Engineer: The target is a bacterial acylphosphatase-like domain-containing protein, with this sequence: MHKCLIITFSVLSQDDFLRGFIQKNAAKFGLEGTAQFIEDGLVKIHACGAKDEVDNFLDLLHKSAAEKGLEDIEIEPFMKDRDFRGIFRVIGEE

The starting nanobody, numbered sequentially along its chain, is: QVQLQESGGGLVQAGGSLRLSCAASGSSIVGDAAGWYRQAPGKQREFVAISLYSIKRYAGSVKGRFTISRDNAKNTVYLQMNSLEPEDTAVYYCNVDTEEAKYWGQGTQVTVSA

Computed backbone of the complex, before any changes:
Amino acid sequence: MHKCLIITFSVLSQDDFLRGFIQKNAAKFGLEGTAQFIEDGLVKIHACGAKDEVDNFLDLLHKSAAEKGLEDIEIEPFMKDRDFRGIFRVIGEE
Amino acid sequence: QVQLQESGGGLVQAGGSLRLSCAASGSSIVGDAAGWYRQAPGKQREFVAISLYSIKRYAGSVKGRFTISRDNAKNTVYLQMNSLEPEDTAVYYCNVDTEEAKYWGQGTQVTVSA
């Protein structure tokens, strides 16, 4: 079963470790999509993949929230309307 | 491409209220972070408020007085400013942060008289 979520949250610090954590784990779960790190501590993630793997990624974010300073994690389903090319990337990185 | 046009600024007495509008055209900004910054004479531009879906964040100096909101059908972002103080006098700028670029409006002047 295939699932696409928009995941949003705020963070206290947007360092390279958090960016790498998100990219590495989304790729590990076979997800495609993007992470956008927005000024003033906002993060927007588009994540598409197998239902269980999307759920595993979301569960990882929730379990890591206290350690990583993630707040107000929210999800919204979306219909995939663009080609992520089977990869997960952080916007502004190639 | 997104073009942003602010409106709703003006002169108001301390304690008064104003509602700023930022109308976006060119592309939908639903799903993009949108917010407000301000710049007073002789000062650096400072953050005021930002909205992304249900998340809303405010500068400490405006918490409880200002409220950011959106009307997605009109592709418009608002800043309701209550209990205005002379220190709120500034040019207010709308900002939208998309995956491709950041966009800024031209600004709207807010002047709060004692």

Analyst: All structures and binding effects here are computed, not measured.

Engineer: The first mutant has D32N in the nanobody's CDR1 and R57W in CDR2. D32 forms a salt bridge with target K44, while R57 hydrogen-bonds to the backbone of target D40 and rests against L42. What happens?

Analyst: The pair is predicted to weaken binding, and no reliable bound structure emerges. Losing a charge pair or replacing flexible arginine with a bulky ring could be responsible.

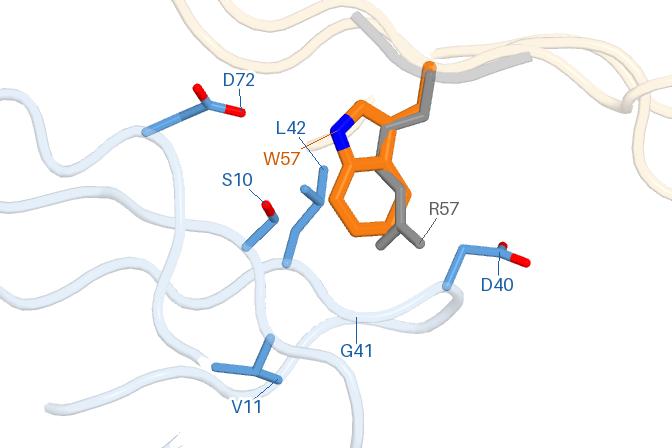
R57W overlaid on the earlier design's pose near target D40, G41 and L42, with the old side chain gray, the new one orange and target residues blue. The close-ups each come from a single predicted structure, whose polar contacts are dashed; a bond that most other predictions lack is treated as absent in the text.

Engineer: What about R57K with E99D? In CDR3, E99 pairs with target R82 and touches I91.

Analyst: Predicted binding is essentially unchanged, so the starting design remains the current lead. K57 retains arginine's contacts, while D99 bridges to target K44 and R82 but leaves I91. Keeping both charges probably helps preserve the fit.

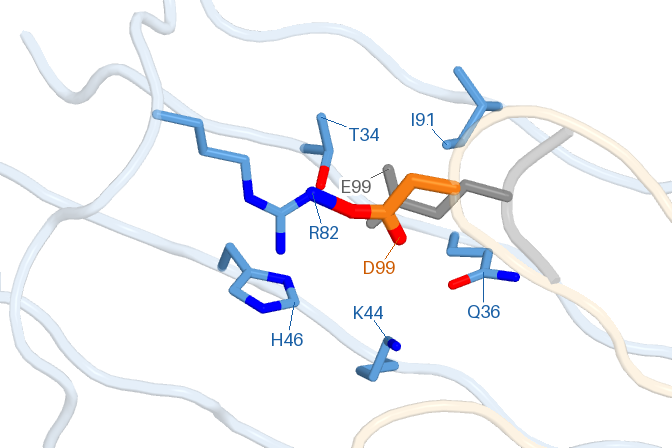
E99D with target K44, R82 and I91.

Engineer: Next, Y53W and E99H. In CDR2, Y53 lies against target I6 and T8, and E99 has its salt bridge to R82.

Analyst: This mutant is computed to be unfavorable, and its placement is uncertain. Histidine lacks the negative charge that suits target R82, and tryptophan may be too large beside that strand.

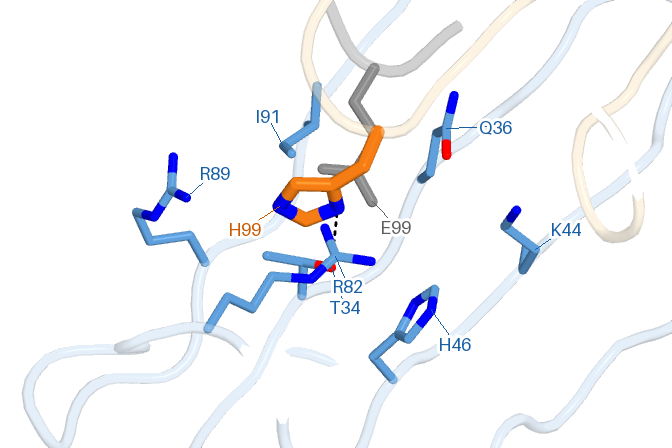
E99H near target Q36, R82 and I91.

Engineer: Suppose E99D, at that same R82 contact, comes with A33P. A33 in CDR1 sits against target I38.

Analyst: Binding is predicted to weaken, with no dependable model of the complex. Since E99D is tolerated alongside R57K, I suspect proline, which restricts the backbone and removes its amide hydrogen.

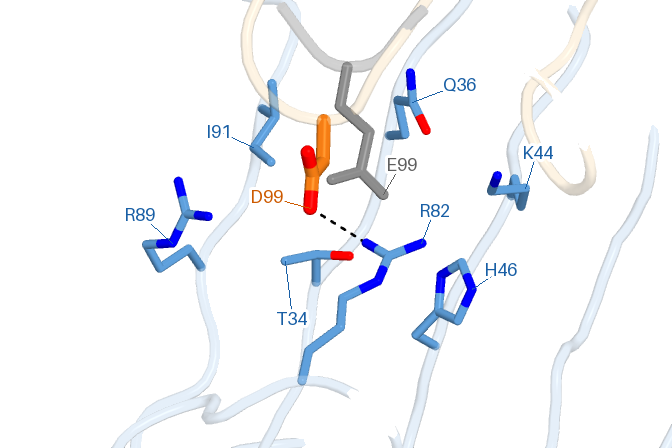
E99D amid target T34, Q36, K44 and R82.

Engineer: And L52N with E99N? L52 in CDR2 nestles among target T8, L42 and K44, while E99 reaches R82 and I91.

Analyst: The swaps are computed to be unfavorable, leaving the binding mode unresolved. One trades a hydrophobic contact for a polar amide and the other removes a charge, so either could matter.

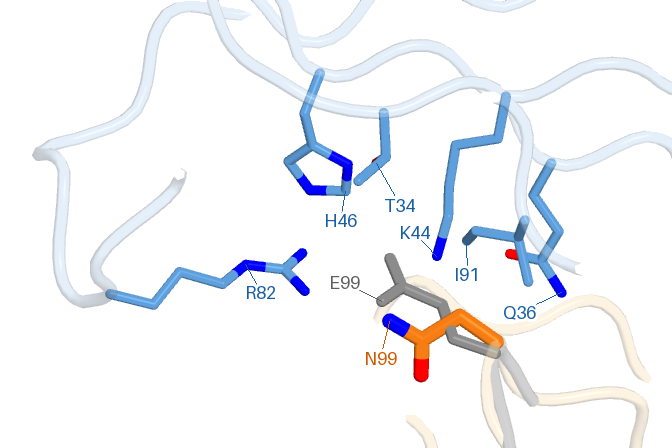
E99N superimposed on the earlier design's pose beside target R82 and I91.

Engineer: Now D97Q and T98S in CDR3. Both old residues make backbone hydrogen bonds to target Q36, and D97 also touches I38.

Analyst: This is predicted to strengthen binding greatly and becomes the current lead. Those contacts persist, and Q97 also lies against target E39 and hydrogen-bonds to its backbone. Nanobody E99 gains contact with target Q36, though framework Y37 loses its bond to E39. A longer, neutral side chain plausibly suits this acidic neighborhood better than aspartate, but serine's share is unknown.

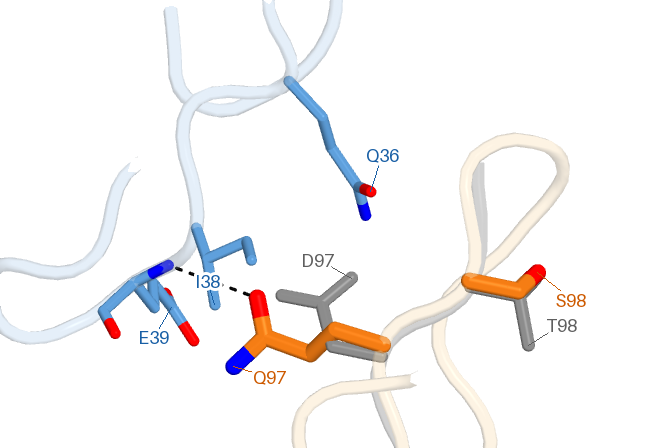
D97Q and T98S beside target Q36, I38 and E39.

Engineer: On that lead, how do G31T and Y53V fare? G31 in CDR1 bonds through its backbone to target K44, and Y53 touches T8.

Analyst: They are computed to be about neutral and are not kept. Both contacts survive, suggesting neither requires the original side chain. Nanobody D32 regains its bridge to target K44, and L52 and E99 reach target I38 and T34 respectively, while R57 loses target S10.

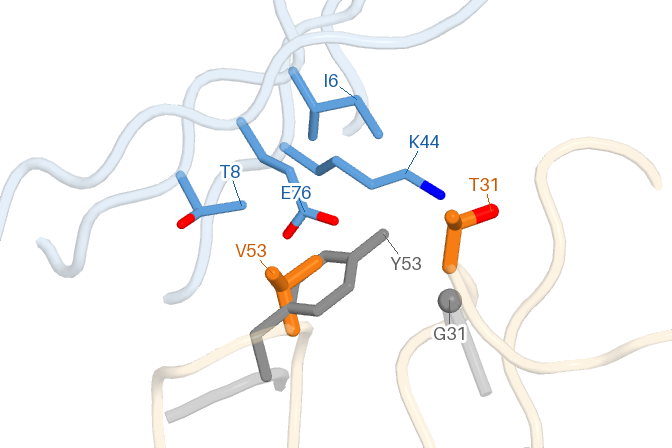
Y53V and G31T with target I6, T8 and K44.

Engineer: Take G31S with Q97L. G31 has that K44 bond, and Q97 engages target Q36, I38 and E39.

Analyst: The prediction is much weaker binding, without a trustworthy pose. Position 31 accepts threonine, so leucine is the likelier cause, as its side chain cannot hydrogen-bond to the backbone of target E39.

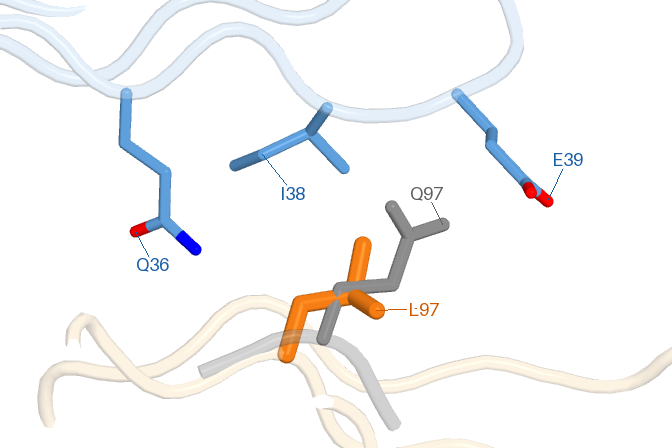
Q97L alongside target Q36, I38 and E39.

Engineer: What of A33L and S98G? A33 contacts target I38, and the S98 backbone bonds to target Q36.

Analyst: Together they are computed to be highly unfavorable, and the complex cannot be modelled with confidence. Leucine may crowd a space suited to alanine, or glycine may loosen CDR3.

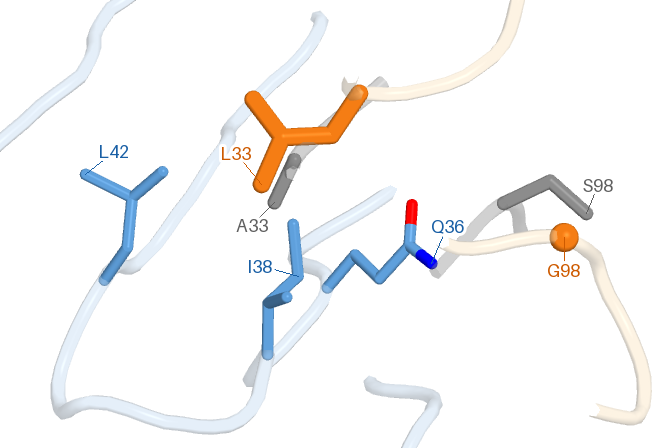
A33L and S98G near target Q36, I38 and L42.

Engineer: Then S54I in CDR2 and K102S in CDR3. S54 hydrogen-bonds to target E74, and K102 forms a salt bridge with target E39.

Analyst: These are predicted to weaken binding. I54 merely rests against E74, and S102 has no lasting target contact. Nanobody R57 also loses target S10, and E99 its hydrogen bond to target T34. Two target carboxylates give up polar partners, which probably explains the decline.

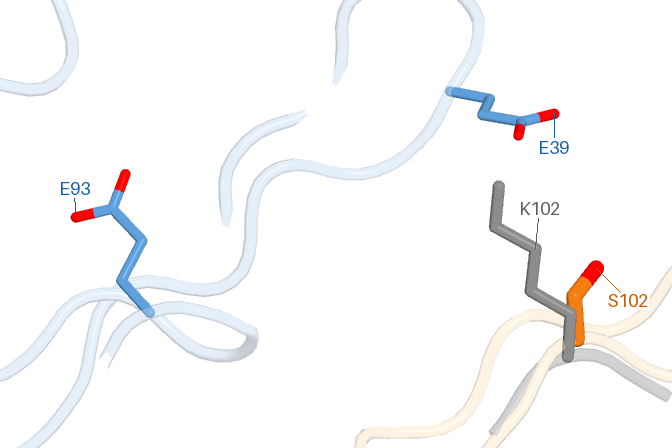
K102S with target E39 and E93.

Engineer: How about I50P with E99K? I50 in CDR2 leans on target L42. In the current lead, E99 hydrogen-bonds to target T34 and H46, touches Q36 and I91, and pairs with R82.

Analyst: A large loss of binding is predicted, with no credible bound arrangement. Lysine would put a positive charge beside target R82, and proline could distort the nanobody strand facing L42.

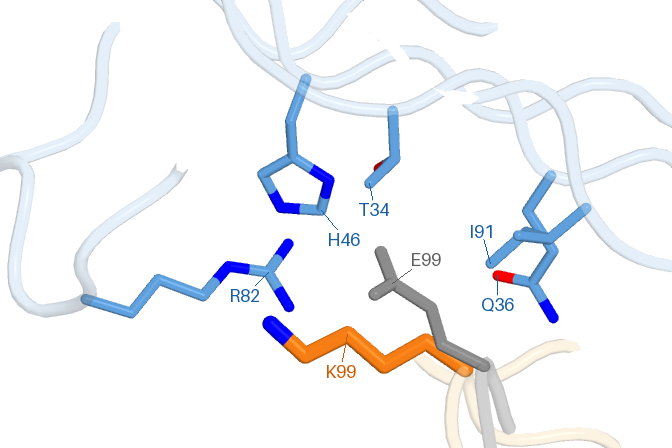
E99K laid onto the earlier design's pose near target T34, H46 and R82.

Engineer: Consider S51H and S98L. S51 in CDR2 only grazes target L42, and S98 has its backbone bond to Q36.

Analyst: Computed binding stays about level, so the current lead stands. H51 makes no persistent contact, L98 keeps the bond, and nanobody D32 bridges to target K44. A bond made through the backbone can apparently accommodate quite different side chains.

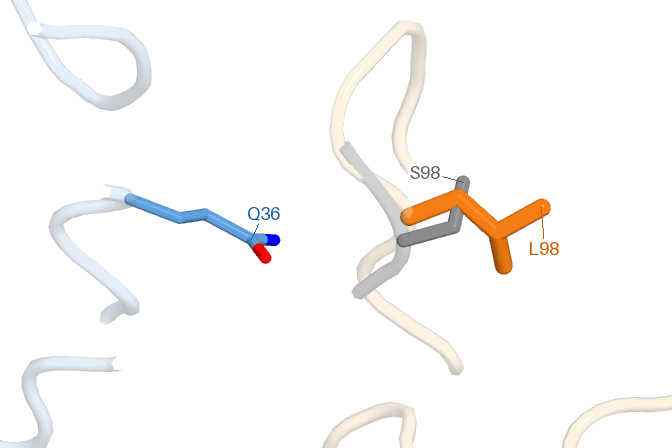
S98L next to target Q36.

Engineer: What if R57W accompanies Q97W? R57 now touches target S10, G41 and L42 and bonds to the D40 backbone. Q97 spans target Q36, I38 and E39.

Analyst: That combination is computed to be strongly unfavorable, and no convincing pose is found. Rigid rings replace flexible hydrogen-bond donors on both sides of the target's E39 to G41 turn, where they may fit poorly.

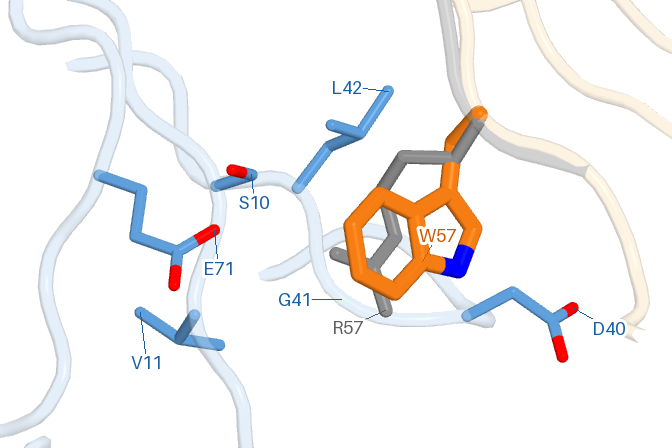
R57W placed on the earlier design's pose near target S10, D40, G41 and L42.

Engineer: With those same contacts at stake, what do R57S and Q97F do?

Analyst: They are predicted to weaken binding sharply, again without a reliable structure. Serine is probably too short to reach target D40, and phenylalanine has no side-chain donor for E39. The two effects cannot be separated.

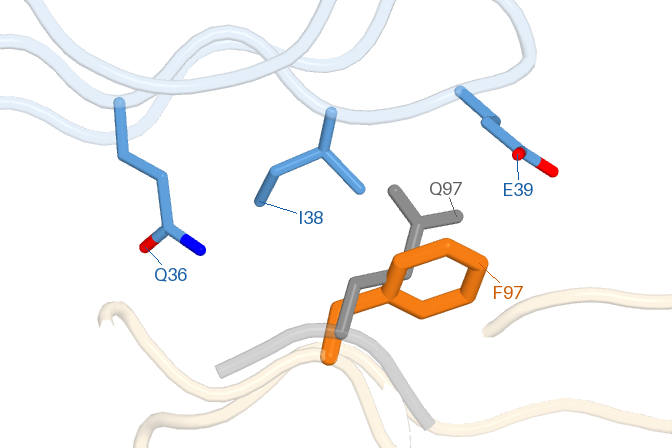
Q97F facing target Q36, I38 and E39.

Engineer: Next are D32Q and S98T, which restores the original threonine. D32 only brushes target K44 in the current lead, and S98 bonds to Q36 through its backbone.

Analyst: This mutant is predicted to strengthen binding and becomes the current lead. Q32 still just brushes K44, T98 keeps the backbone bond, and nanobody E99 gains contact with target T34. Such small differences do not really explain the gain.

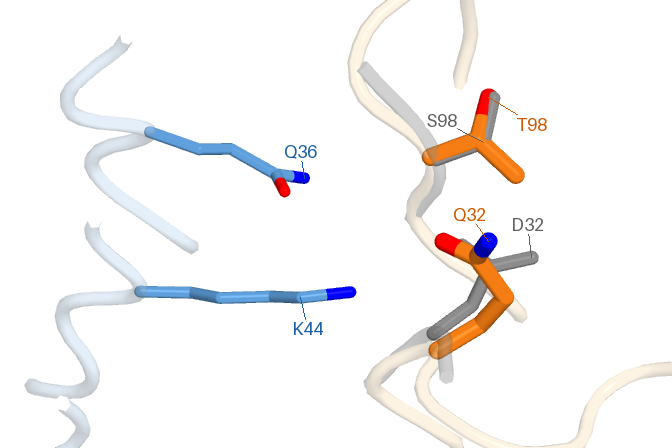
S98T and D32Q with target Q36 and K44.

Engineer: From there, what about Y53N and K102R? Y53 covers target I6 and T8, and K102 pairs with target E39.

Analyst: The result is computed to be unfavorable. R102 keeps the salt bridge and lies against E39, but N53 only skims target T8, E74 and E76, and nanobody R57 loses target S10. Given that valine is tolerated at 53, the loss may reflect a need for nonpolar contact there.

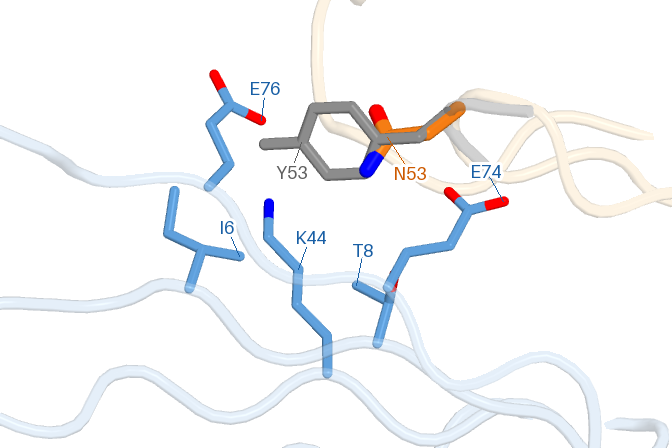
Y53N among target I6, T8, E74 and E76.

Engineer: Now V30S with E99D. V30 in CDR1 has no stable target contact. E99 hydrogen-bonds to target T34, lies against T34 and Q36, and pairs with R82.

Analyst: Predicted binding weakens substantially. S30 makes no stable contact either, while D99 keeps R82 and touches I91 but loses T34 and Q36. Aspartate's shorter reach may matter more in this lead than in the starting design, though V30S could also disturb CDR1.

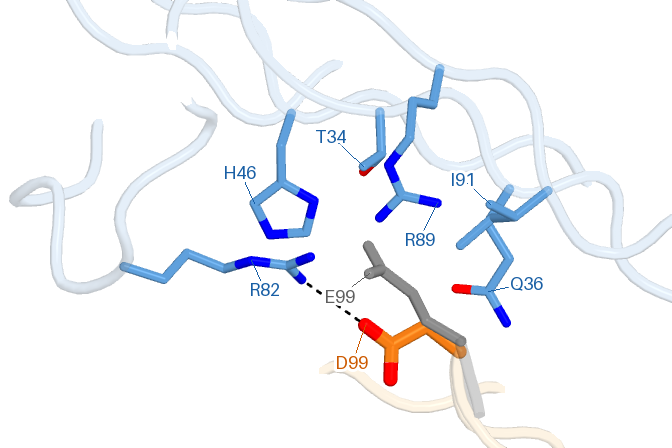
E99D near target T34, Q36, R82 and I91.

Engineer: And Q32G with T98V? Q32 lightly touches target K44, and T98 holds the backbone bond to Q36.

Analyst: These are computed to be very unfavorable. Neither new residue holds a steady contact. Nanobody Q97 loses target E39, and E99 its bond to T34. Nanobody E100 instead reaches target R89 and I91, and Y53 meets K44. CDR3 seems to shift, but since leucine is tolerated at 98, losing the hydroxyl is not a sufficient explanation.

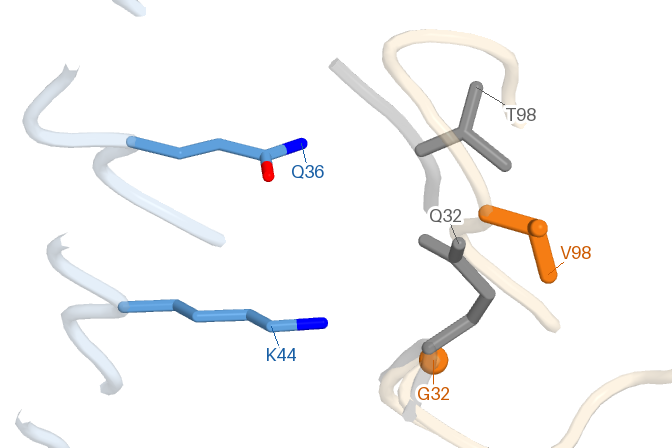
T98V and Q32G beside target Q36 and K44.

Engineer: What about S54G with E99D? S54 hydrogen-bonds to target E74, while E99 engages T34, Q36 and R82.

Analyst: This is predicted to weaken binding considerably. G54 bonds to E74 through its backbone, and D99 bridges to target K44 and R82 but loses T34 and Q36. Both mutants of this lead carrying E99D lose those contacts, suggesting that length matters, although glycine may contribute.

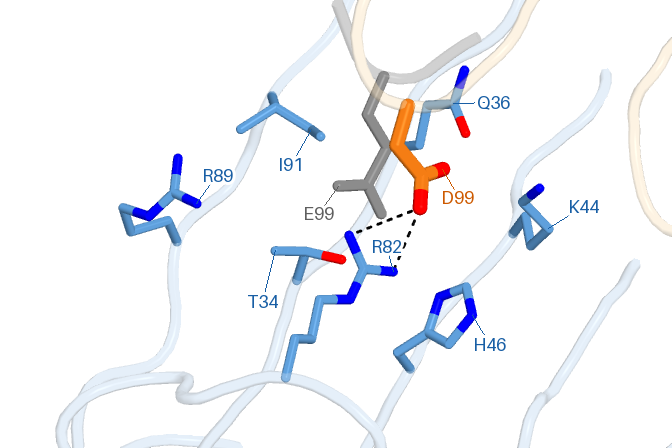
E99D with target T34, Q36, K44 and R82.

Engineer: Which design comes out best overall?

Analyst: The one carrying D32Q and D97Q, with threonine restored at 98. It is predicted to bind much more strongly than the start, and its modelled interface is moderately confident. Its sequence is: QVQLQESGGGLVQAGGSLRLSCAASGSSIVGQAAGWYRQAPGKQREFVAISLYSIKRYAGSVKGRFTISRDNAKNTVYLQMNSLEPEDTAVYYCNVQTEEAKYWGQGTQVTVSA

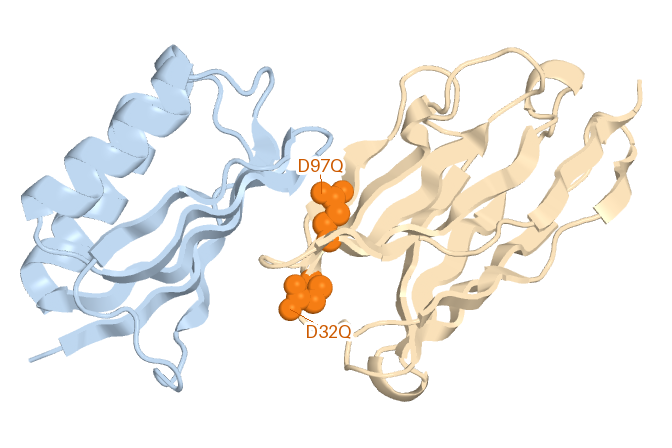
The whole final complex, with the target pale blue, the nanobody pale orange and side chains that differ from the start as orange spheres.

Engineer: So what does this target want from a binder?

Analyst: The predictions favor a CDR3 that follows the target's Q36 strand, with backbone hydrogen bonds from nanobody positions 97 and 98. They favor glutamine at 97 to reach target E39, glutamate at 99 to span target T34, Q36 and R82, and a positive charge at 102 for target E39.

In CDR2, they favor nonpolar contact from I50, L52, Y53 and I55 across the target surface around T8 and L42, serine at 54 for target E74, and a long basic residue at 57 for the D40 backbone. Framework Y37 and F47 also meet target D40. In CDR1, the best design has small A33 against target I38 and neutral glutamine at 32, so a salt bridge from there to target K44 appears dispensable.

Nanobody positions 31, 51 and 98 allow some variation. The predictions disfavor proline at 33 or 50, hydrophobic or aromatic residues at 97, tryptophan at 57, small polar replacements at 52 or 53, and removing the charge at 99 or, in the best design, shortening that side chain. Every swap is made with a partner, so these individual preferences remain inferences.